# Reshaping a minibinder against 5-formyltetrahydrofolate cyclo-ligase

The target was 5-formyltetrahydrofolate cyclo-ligase from an Oceanospirillaceae bacterium.

Target sequence: MNTPLDTEKQAFRIAAKKVRIEANKQTPNAGNIIAEKIIRLTDIPAKSIISGFWPLANEIDTRPLLEALHKAGHQVLLPVMQGANQPLVFACWAPGDKLVTGNFKTQEPAPEKIKMLPQIMICPLLAFDRQGFRMGYGGGFYDRSIAQIQAIQPLTTIGIAFAAQEVESVITGPYDQPLDKIITEKEIIAIT

Starting binder: SLTPAERRRIEELKEELYRLLAQLWGSEEEAAAFMRDLERDDGEPTVEELEKLIRAVKKMIRQ

The two are predicted to dock like this:
């Protein structure tokens, strides 16, 4: 079934991606800076189950963060895409694991890796606002995944982004929930 | 259903949008990924929808 294209929302995503690409050029070390900020957080319990993501082109390089979380004793998960309009599944990952290319061209843990639910989810985004709302890539994968997990257990959500990705206001629906924190290379934004 | 002429026009506009996005982002890979995600998530766009996006991207390039 064809849904009418929301051209204004797509134009916003196109503009936000341009901002992210330029921010990545200007701040190539953002991934290391954000990793240090996250590791120093005092409200992450020891031996937590934490999902990250493997960076796409022009995303913040999350690999230092993933390695640091593992070194700190946490169980790191990476997302596995199940299909359009489906929530993500999260699979165990450790440094040195070989990743496979999934059906949506993402790097994912091998199919035999153990699946778990995260207690803390680190989320990618294209734009965010100071109220903690984010614009994602358009597929709804993280929104569905957050909703599914929160129906079962508590979940802390942390968005990571370049500071330049902040906007005045993200357009939200009635069921959108803000992230608990947003962390950039310049600051930690705690959402109340 | 679409006529052959309408299908050809849509394909021309998709190719133009792709080229403009590759220019805007400096990345053919990002442009190709966007076009795949658009078709996956939103289905076949109309001529009007494509023209609106093309105008928006041209404006962004001129800034």

All structures and binding outcomes here were computed, and none was checked by experiment.

## The binder's loop and its flanking helices

The first mutant changed glycine 43 to histidine, in a binder loop where glycine only grazed the target's Asn2. The substitution had a neutral influence on predicted binding, so the starting design remained the running best. Histidine hydrogen-bonded to target Asn2 and the backbone of Thr3 and Leu5, but the binder's Asp42 lost its contacts, perhaps cancelling the gain.

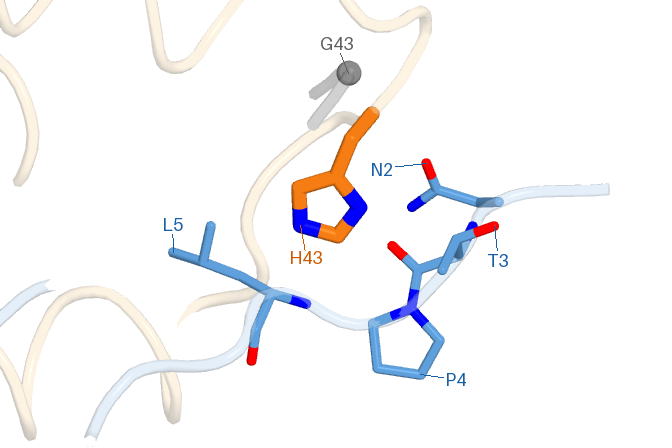
Glycine 43 (gray) to histidine (orange), with target Asn2, Thr3, Pro4 and Leu5 in blue. These views use one predicted model apiece and draw its polar contacts as dashes; some don't hold up in repeat predictions, and the text doesn't count them.

Next came glutamate 30 to valine in helix 2, with alanine 56 to isoleucine in helix 3. Glu30 had formed salt bridges with target Lys17 and Arg20 and a hydrogen bond with Asn58, while Ala56 brushed target Ala11. Predicted affinity came out behind the running best. The binder sat differently, with Ile56 against the target helix carrying Ile14 and Val30 scarcely reaching it. Losing the salt bridges was a plausible cause, though neither substitution was isolated.

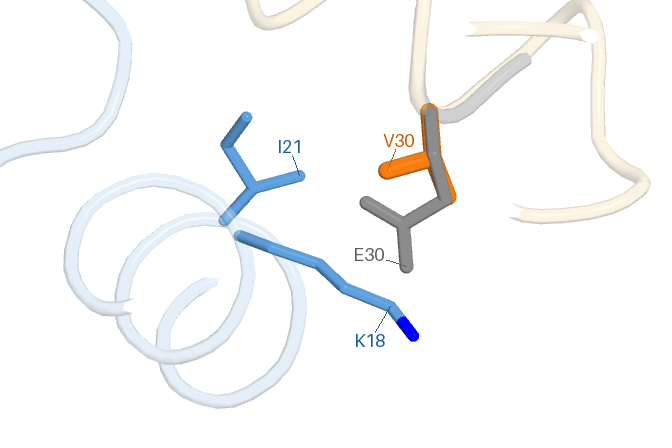
Glutamate 30 to valine near target Lys18 and Ile21, with the old binder laid onto the new pose.

Aspartate 42 to glutamate lengthened a helix 2 side chain that touched target Leu5 and hydrogen-bonded to Gln10. The bottom line was improved predicted binding, and this mutant became the running best. Glu42 kept the Leu5 contact without the hydrogen bond, so the contacts did not explain the gain.

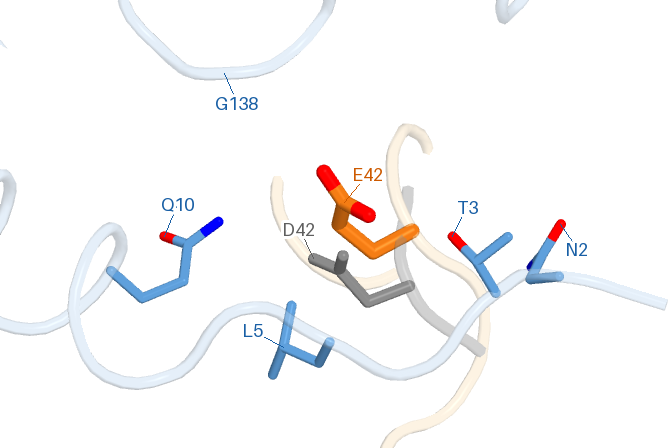
Aspartate 42 to glutamate, with target Leu5, Gln10 and nearby residues.

With Glu42 carried forward, leucine 53 to isoleucine altered a helix 3 residue resting against target Thr7 and Gln10. The complex was predicted to form as readily as before. Isoleucine kept both partners, suggesting that either branched shape fitted, and was not adopted.

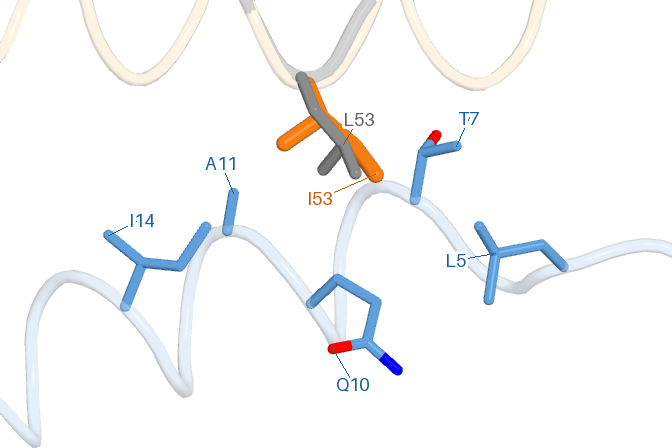
Leucine 53 to isoleucine, with target Leu5, Thr7, Gln10, Ala11 and Ile14.

Leucine 38 to tyrosine was paired with aspartate 41 to glutamate, both in helix 2. Leu38 had touched target Leu5 and Gln10, and Asp41 lay against target Gly138 and Gly139, hydrogen-bonding to the latter's backbone. Together they disfavored predicted binding. Glu41 kept that bond and added a salt bridge to target Arg13, but Tyr38 lost target Leu5. The new charge pair may not have repaid the disturbed packing.

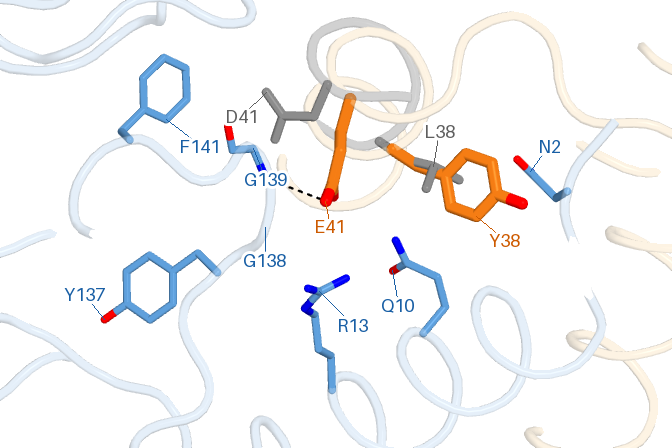
Leucine 38 to tyrosine and aspartate 41 to glutamate, with target Gln10, Arg13, Gly138 and Gly139.

## Along the target's N-terminal segment

Tryptophan 25 to isoleucine in helix 1 came with lysine 52 to tyrosine in helix 3. Trp25 had spanned target Ile14, Lys17, Lys18 and Ile21 and hydrogen-bonded to the Ile14 backbone; Lys52 touched target Thr7. Computed affinity fell far behind the running best. Tyr52 reached target Thr7 and Glu8, whereas Ile25 held only Ile21 of the tryptophan's partners. Loss of the broad ring plausibly contributed, though the pairing left this uncertain.

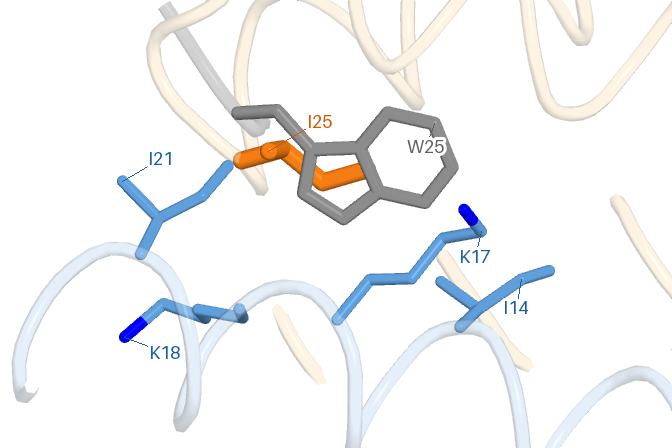
Tryptophan 25 to isoleucine, with target Ile14, Lys17, Lys18 and Ile21.

Glutamate 49 to aspartate shortened a helix 3 residue that met target Leu5 and Thr7 and hydrogen-bonded to the Leu5 backbone. On balance, predicted binding was unaffected, and Glu49 stayed. Aspartate touched both residues without the hydrogen bond, which therefore seemed dispensable.

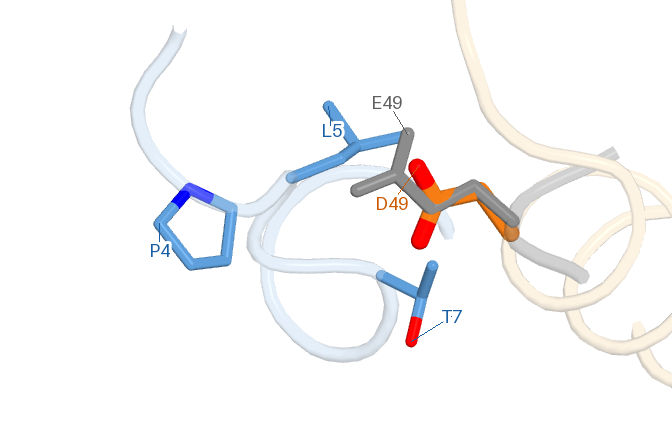
Glutamate 49 to aspartate, with target Pro4, Leu5 and Thr7.

Another mutant combined leucine 21 to phenylalanine in helix 1 with leucine 38 to phenylalanine. The first leucine had leaned on target Ile14, the second on Leu5 and Gln10. Upon these substitutions, the complex was expected to form less readily. Both rings kept the leucines' partners, so the contacts offered no clear cause; the extra bulk may have fitted poorly.

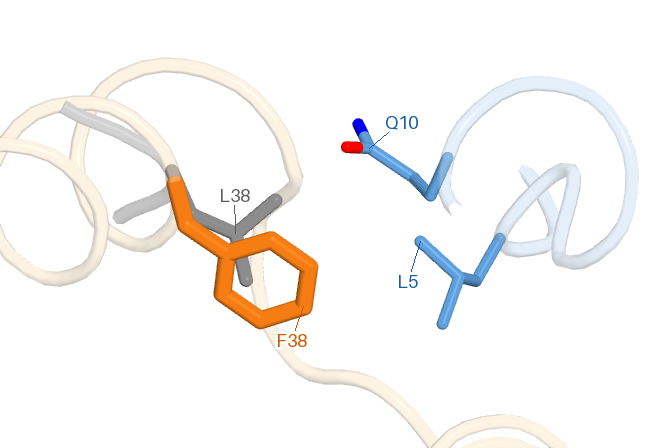
Leucine 38 to phenylalanine, with target Leu5 and Gln10.

## Aromatic rings on both sides of the interface

In helix 2, arginine 36 to glutamine accompanied arginine 40 to lysine. Arg36 had touched target Lys105, and Arg40 lay against target Phe104 and Phe141. The pair disfavored modelled binding. Neither replacement held a lasting contact, and the binder's Asp41 lost its packing against target Gly139. Arginine's flat, charged tip suits aromatic rings, so its removal at position 40 may have mattered.

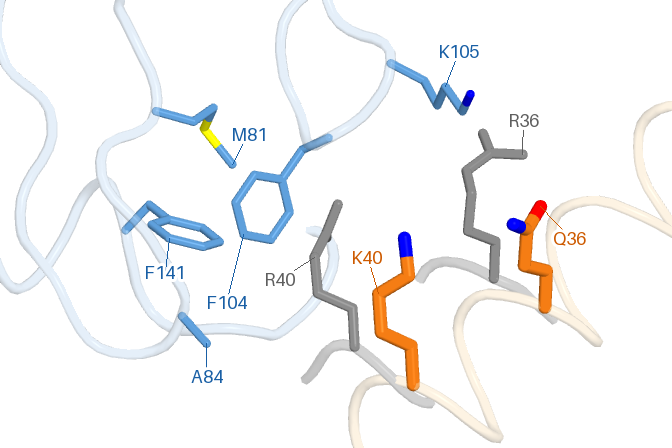
Arginine 36 to glutamine and arginine 40 to lysine, with target Phe104, Lys105 and Phe141.

Arginine 40 to valine was then combined with glutamate 42 to phenylalanine, replacing the residues beside those target rings and target Leu5, respectively. Predicted affinity trailed the running best. Phe42 touched target Thr3 and Leu5, but Val40 found no stable partner, probably being too short to reach the rings.

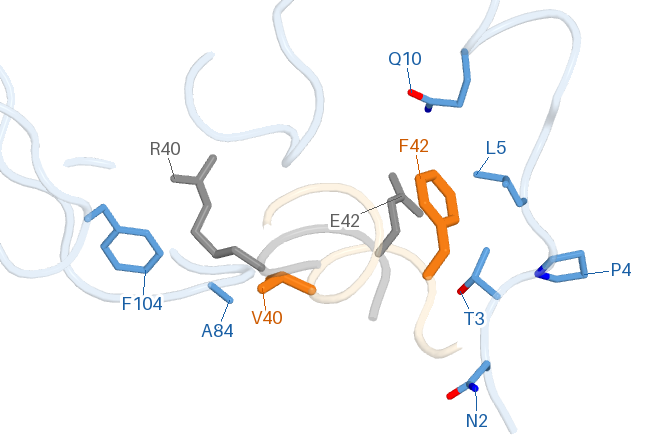
Arginine 40 to valine and glutamate 42 to phenylalanine, with target Thr3, Leu5, Ala84 and Phe104.

Tryptophan 25 to phenylalanine shrank the ring that covered target Ile14, Lys17, Lys18 and Ile21. The upshot was essentially unchanged predicted binding, and Trp25 stayed. Phenylalanine covered the same residues without the backbone hydrogen bond, suggesting that aromatic packing counted for more.

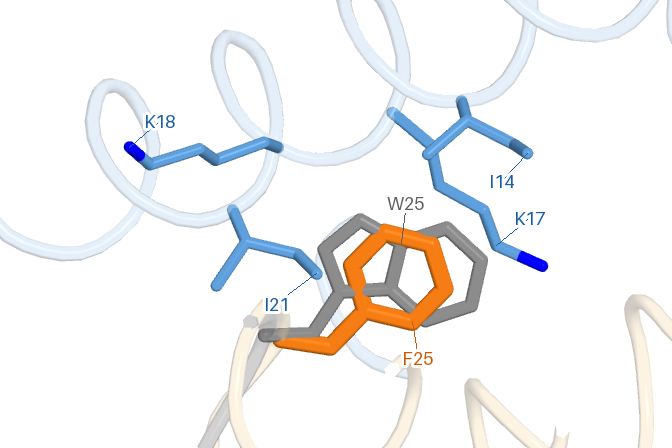
Tryptophan 25 to phenylalanine, with target Ile14, Lys17, Lys18 and Ile21.

Arginine 40 to lysine next appeared alone, preserving the positive charge beside target Phe104 and Phe141. The complex was predicted to form less readily. Lysine reached only Phe104, and binder Asp41 again lost its packing against target Gly139. Charge alone apparently could not replace arginine's reach and shape.

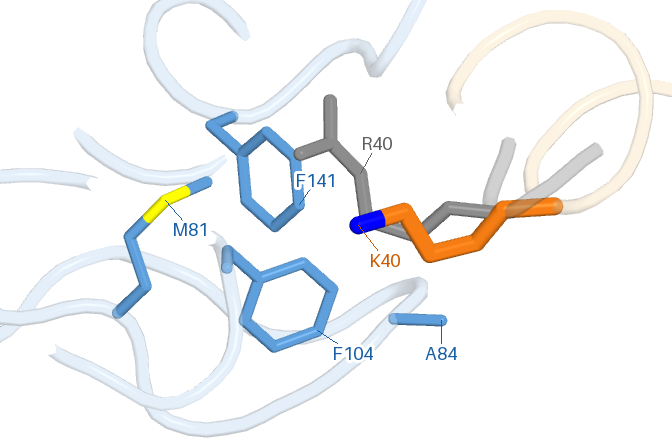
Arginine 40 to lysine, with target Met81, Ala84, Phe104 and Phe141.

## Around the target's lysines

Leucine 24 to phenylalanine in helix 1 arrived with alanine 33 to arginine in helix 2. Leu24 had touched target Lys18, while Ala33 had no consistent partner. The substitutions favored predicted binding, and both entered the running best. Phe24 lay against target Ile14 and Lys18, with its own backbone hydrogen-bonded to Lys18, and Arg33 reached target Leu56. Either or both could have helped by widening the interface.

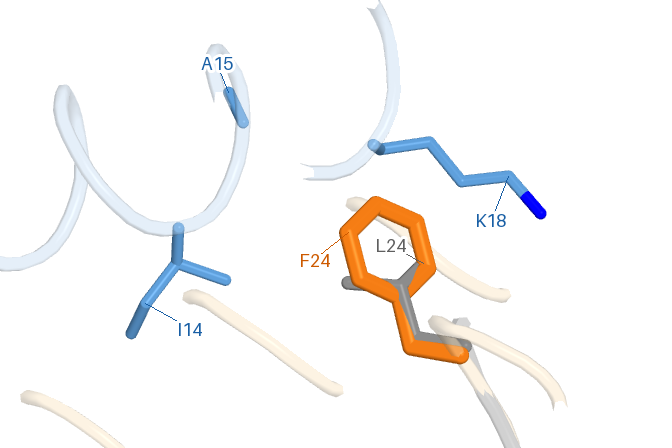
Leucine 24 to phenylalanine, with target Ile14, Ala15 and Lys18.

Glutamate 30 to arginine reversed the charge of a residue that now formed a salt bridge with target Lys17 and a hydrogen bond with Asn58. Predicted affinity came out far behind the running best. The binder could not be placed reliably, leaving no new contacts to interpret. Repulsion from target Lys17 and Arg20 was a likely reason.

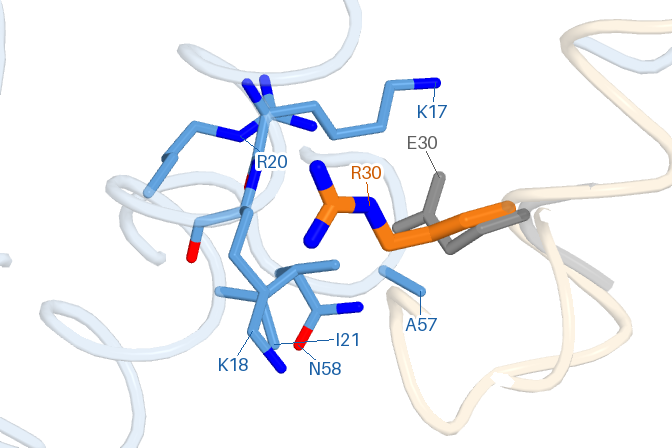
Glutamate 30 to arginine, laid onto the earlier design's pose, with target Lys17, Arg20 and Asn58.

Tryptophan 25 to glutamate put an acid in place of the ring lying across target Ile14, Lys17, Lys18 and Ile21. The bottom line was much poorer predicted binding. Glutamate retained only Ile21 and formed no salt bridge with either lysine. This patch seemed to need broad nonpolar cover, which suits the long carbon chains of lysines.

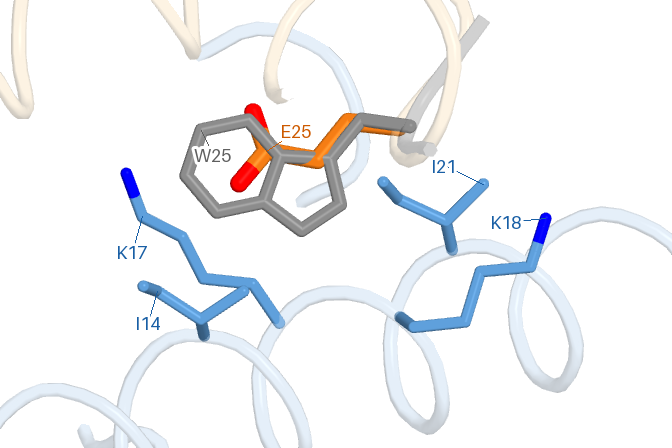
Tryptophan 25 to glutamate, with target Ile14, Lys17, Lys18 and Ile21.

Arginine 36 to phenylalanine removed a positive side chain that had rested against the similarly charged target Lys105. The modelled complex formed about as readily, so the running best stood. Phe36 touched target Phe104 and Lys105, suggesting that the position accepted a ring and that the repulsion had cost little.

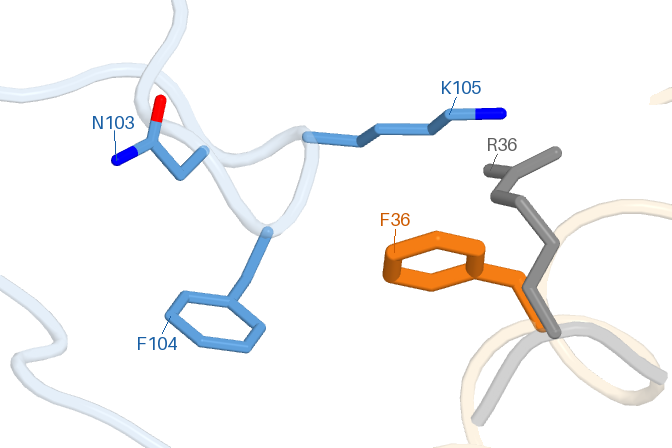
Arginine 36 to phenylalanine, with target Asn103, Phe104 and Lys105.

## The whole interface

The best design overall carried aspartate 42 to glutamate, leucine 24 to phenylalanine and alanine 33 to arginine. Its interface was confidently modelled, and it was predicted to bind better than the starting design.

Final binder: SLTPAERRRIEELKEELYRLLAQFWGSEEEAARFMRDLERDEGEPTVEELEKLIRAVKKMIRQ

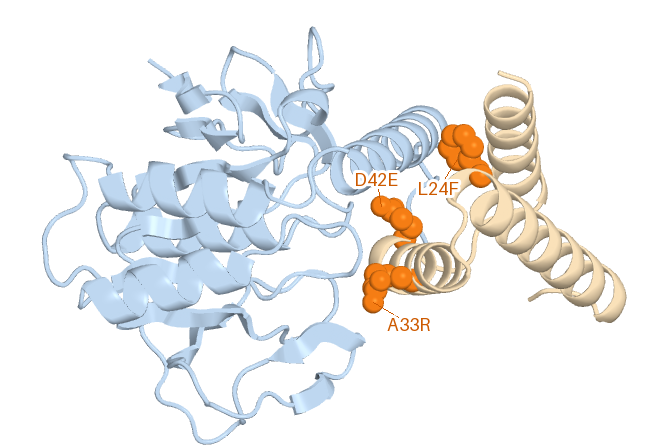
The final complex, with the target pale blue, the binder pale orange and the substituted side chains as orange spheres.

The predictions favored an aromatic ring at binder position 25, across the target's Ile14 to Ile21 stretch; glutamate at 30, facing target Lys17 and Asn58; and arginine at 40, against target Phe104 and Phe141. They also preferred glutamate to aspartate at 42, and favored Phe24 and Arg33 as a pair. The binder's nonpolar Leu21, Phe34, Val57 and Met60 completed the cover around target Ile14.

Binder positions 36, 43, 49 and 53 tolerated the single substitutions tried, without clear gain. The predictions argued against a positive charge at 30, an acid at 25 and lysine at 40. Less certainly, because these came in paired substitutions, they also disfavored isoleucine at 25, valine at 30 or 40, and aromatic rings in place of Leu21 or Leu38.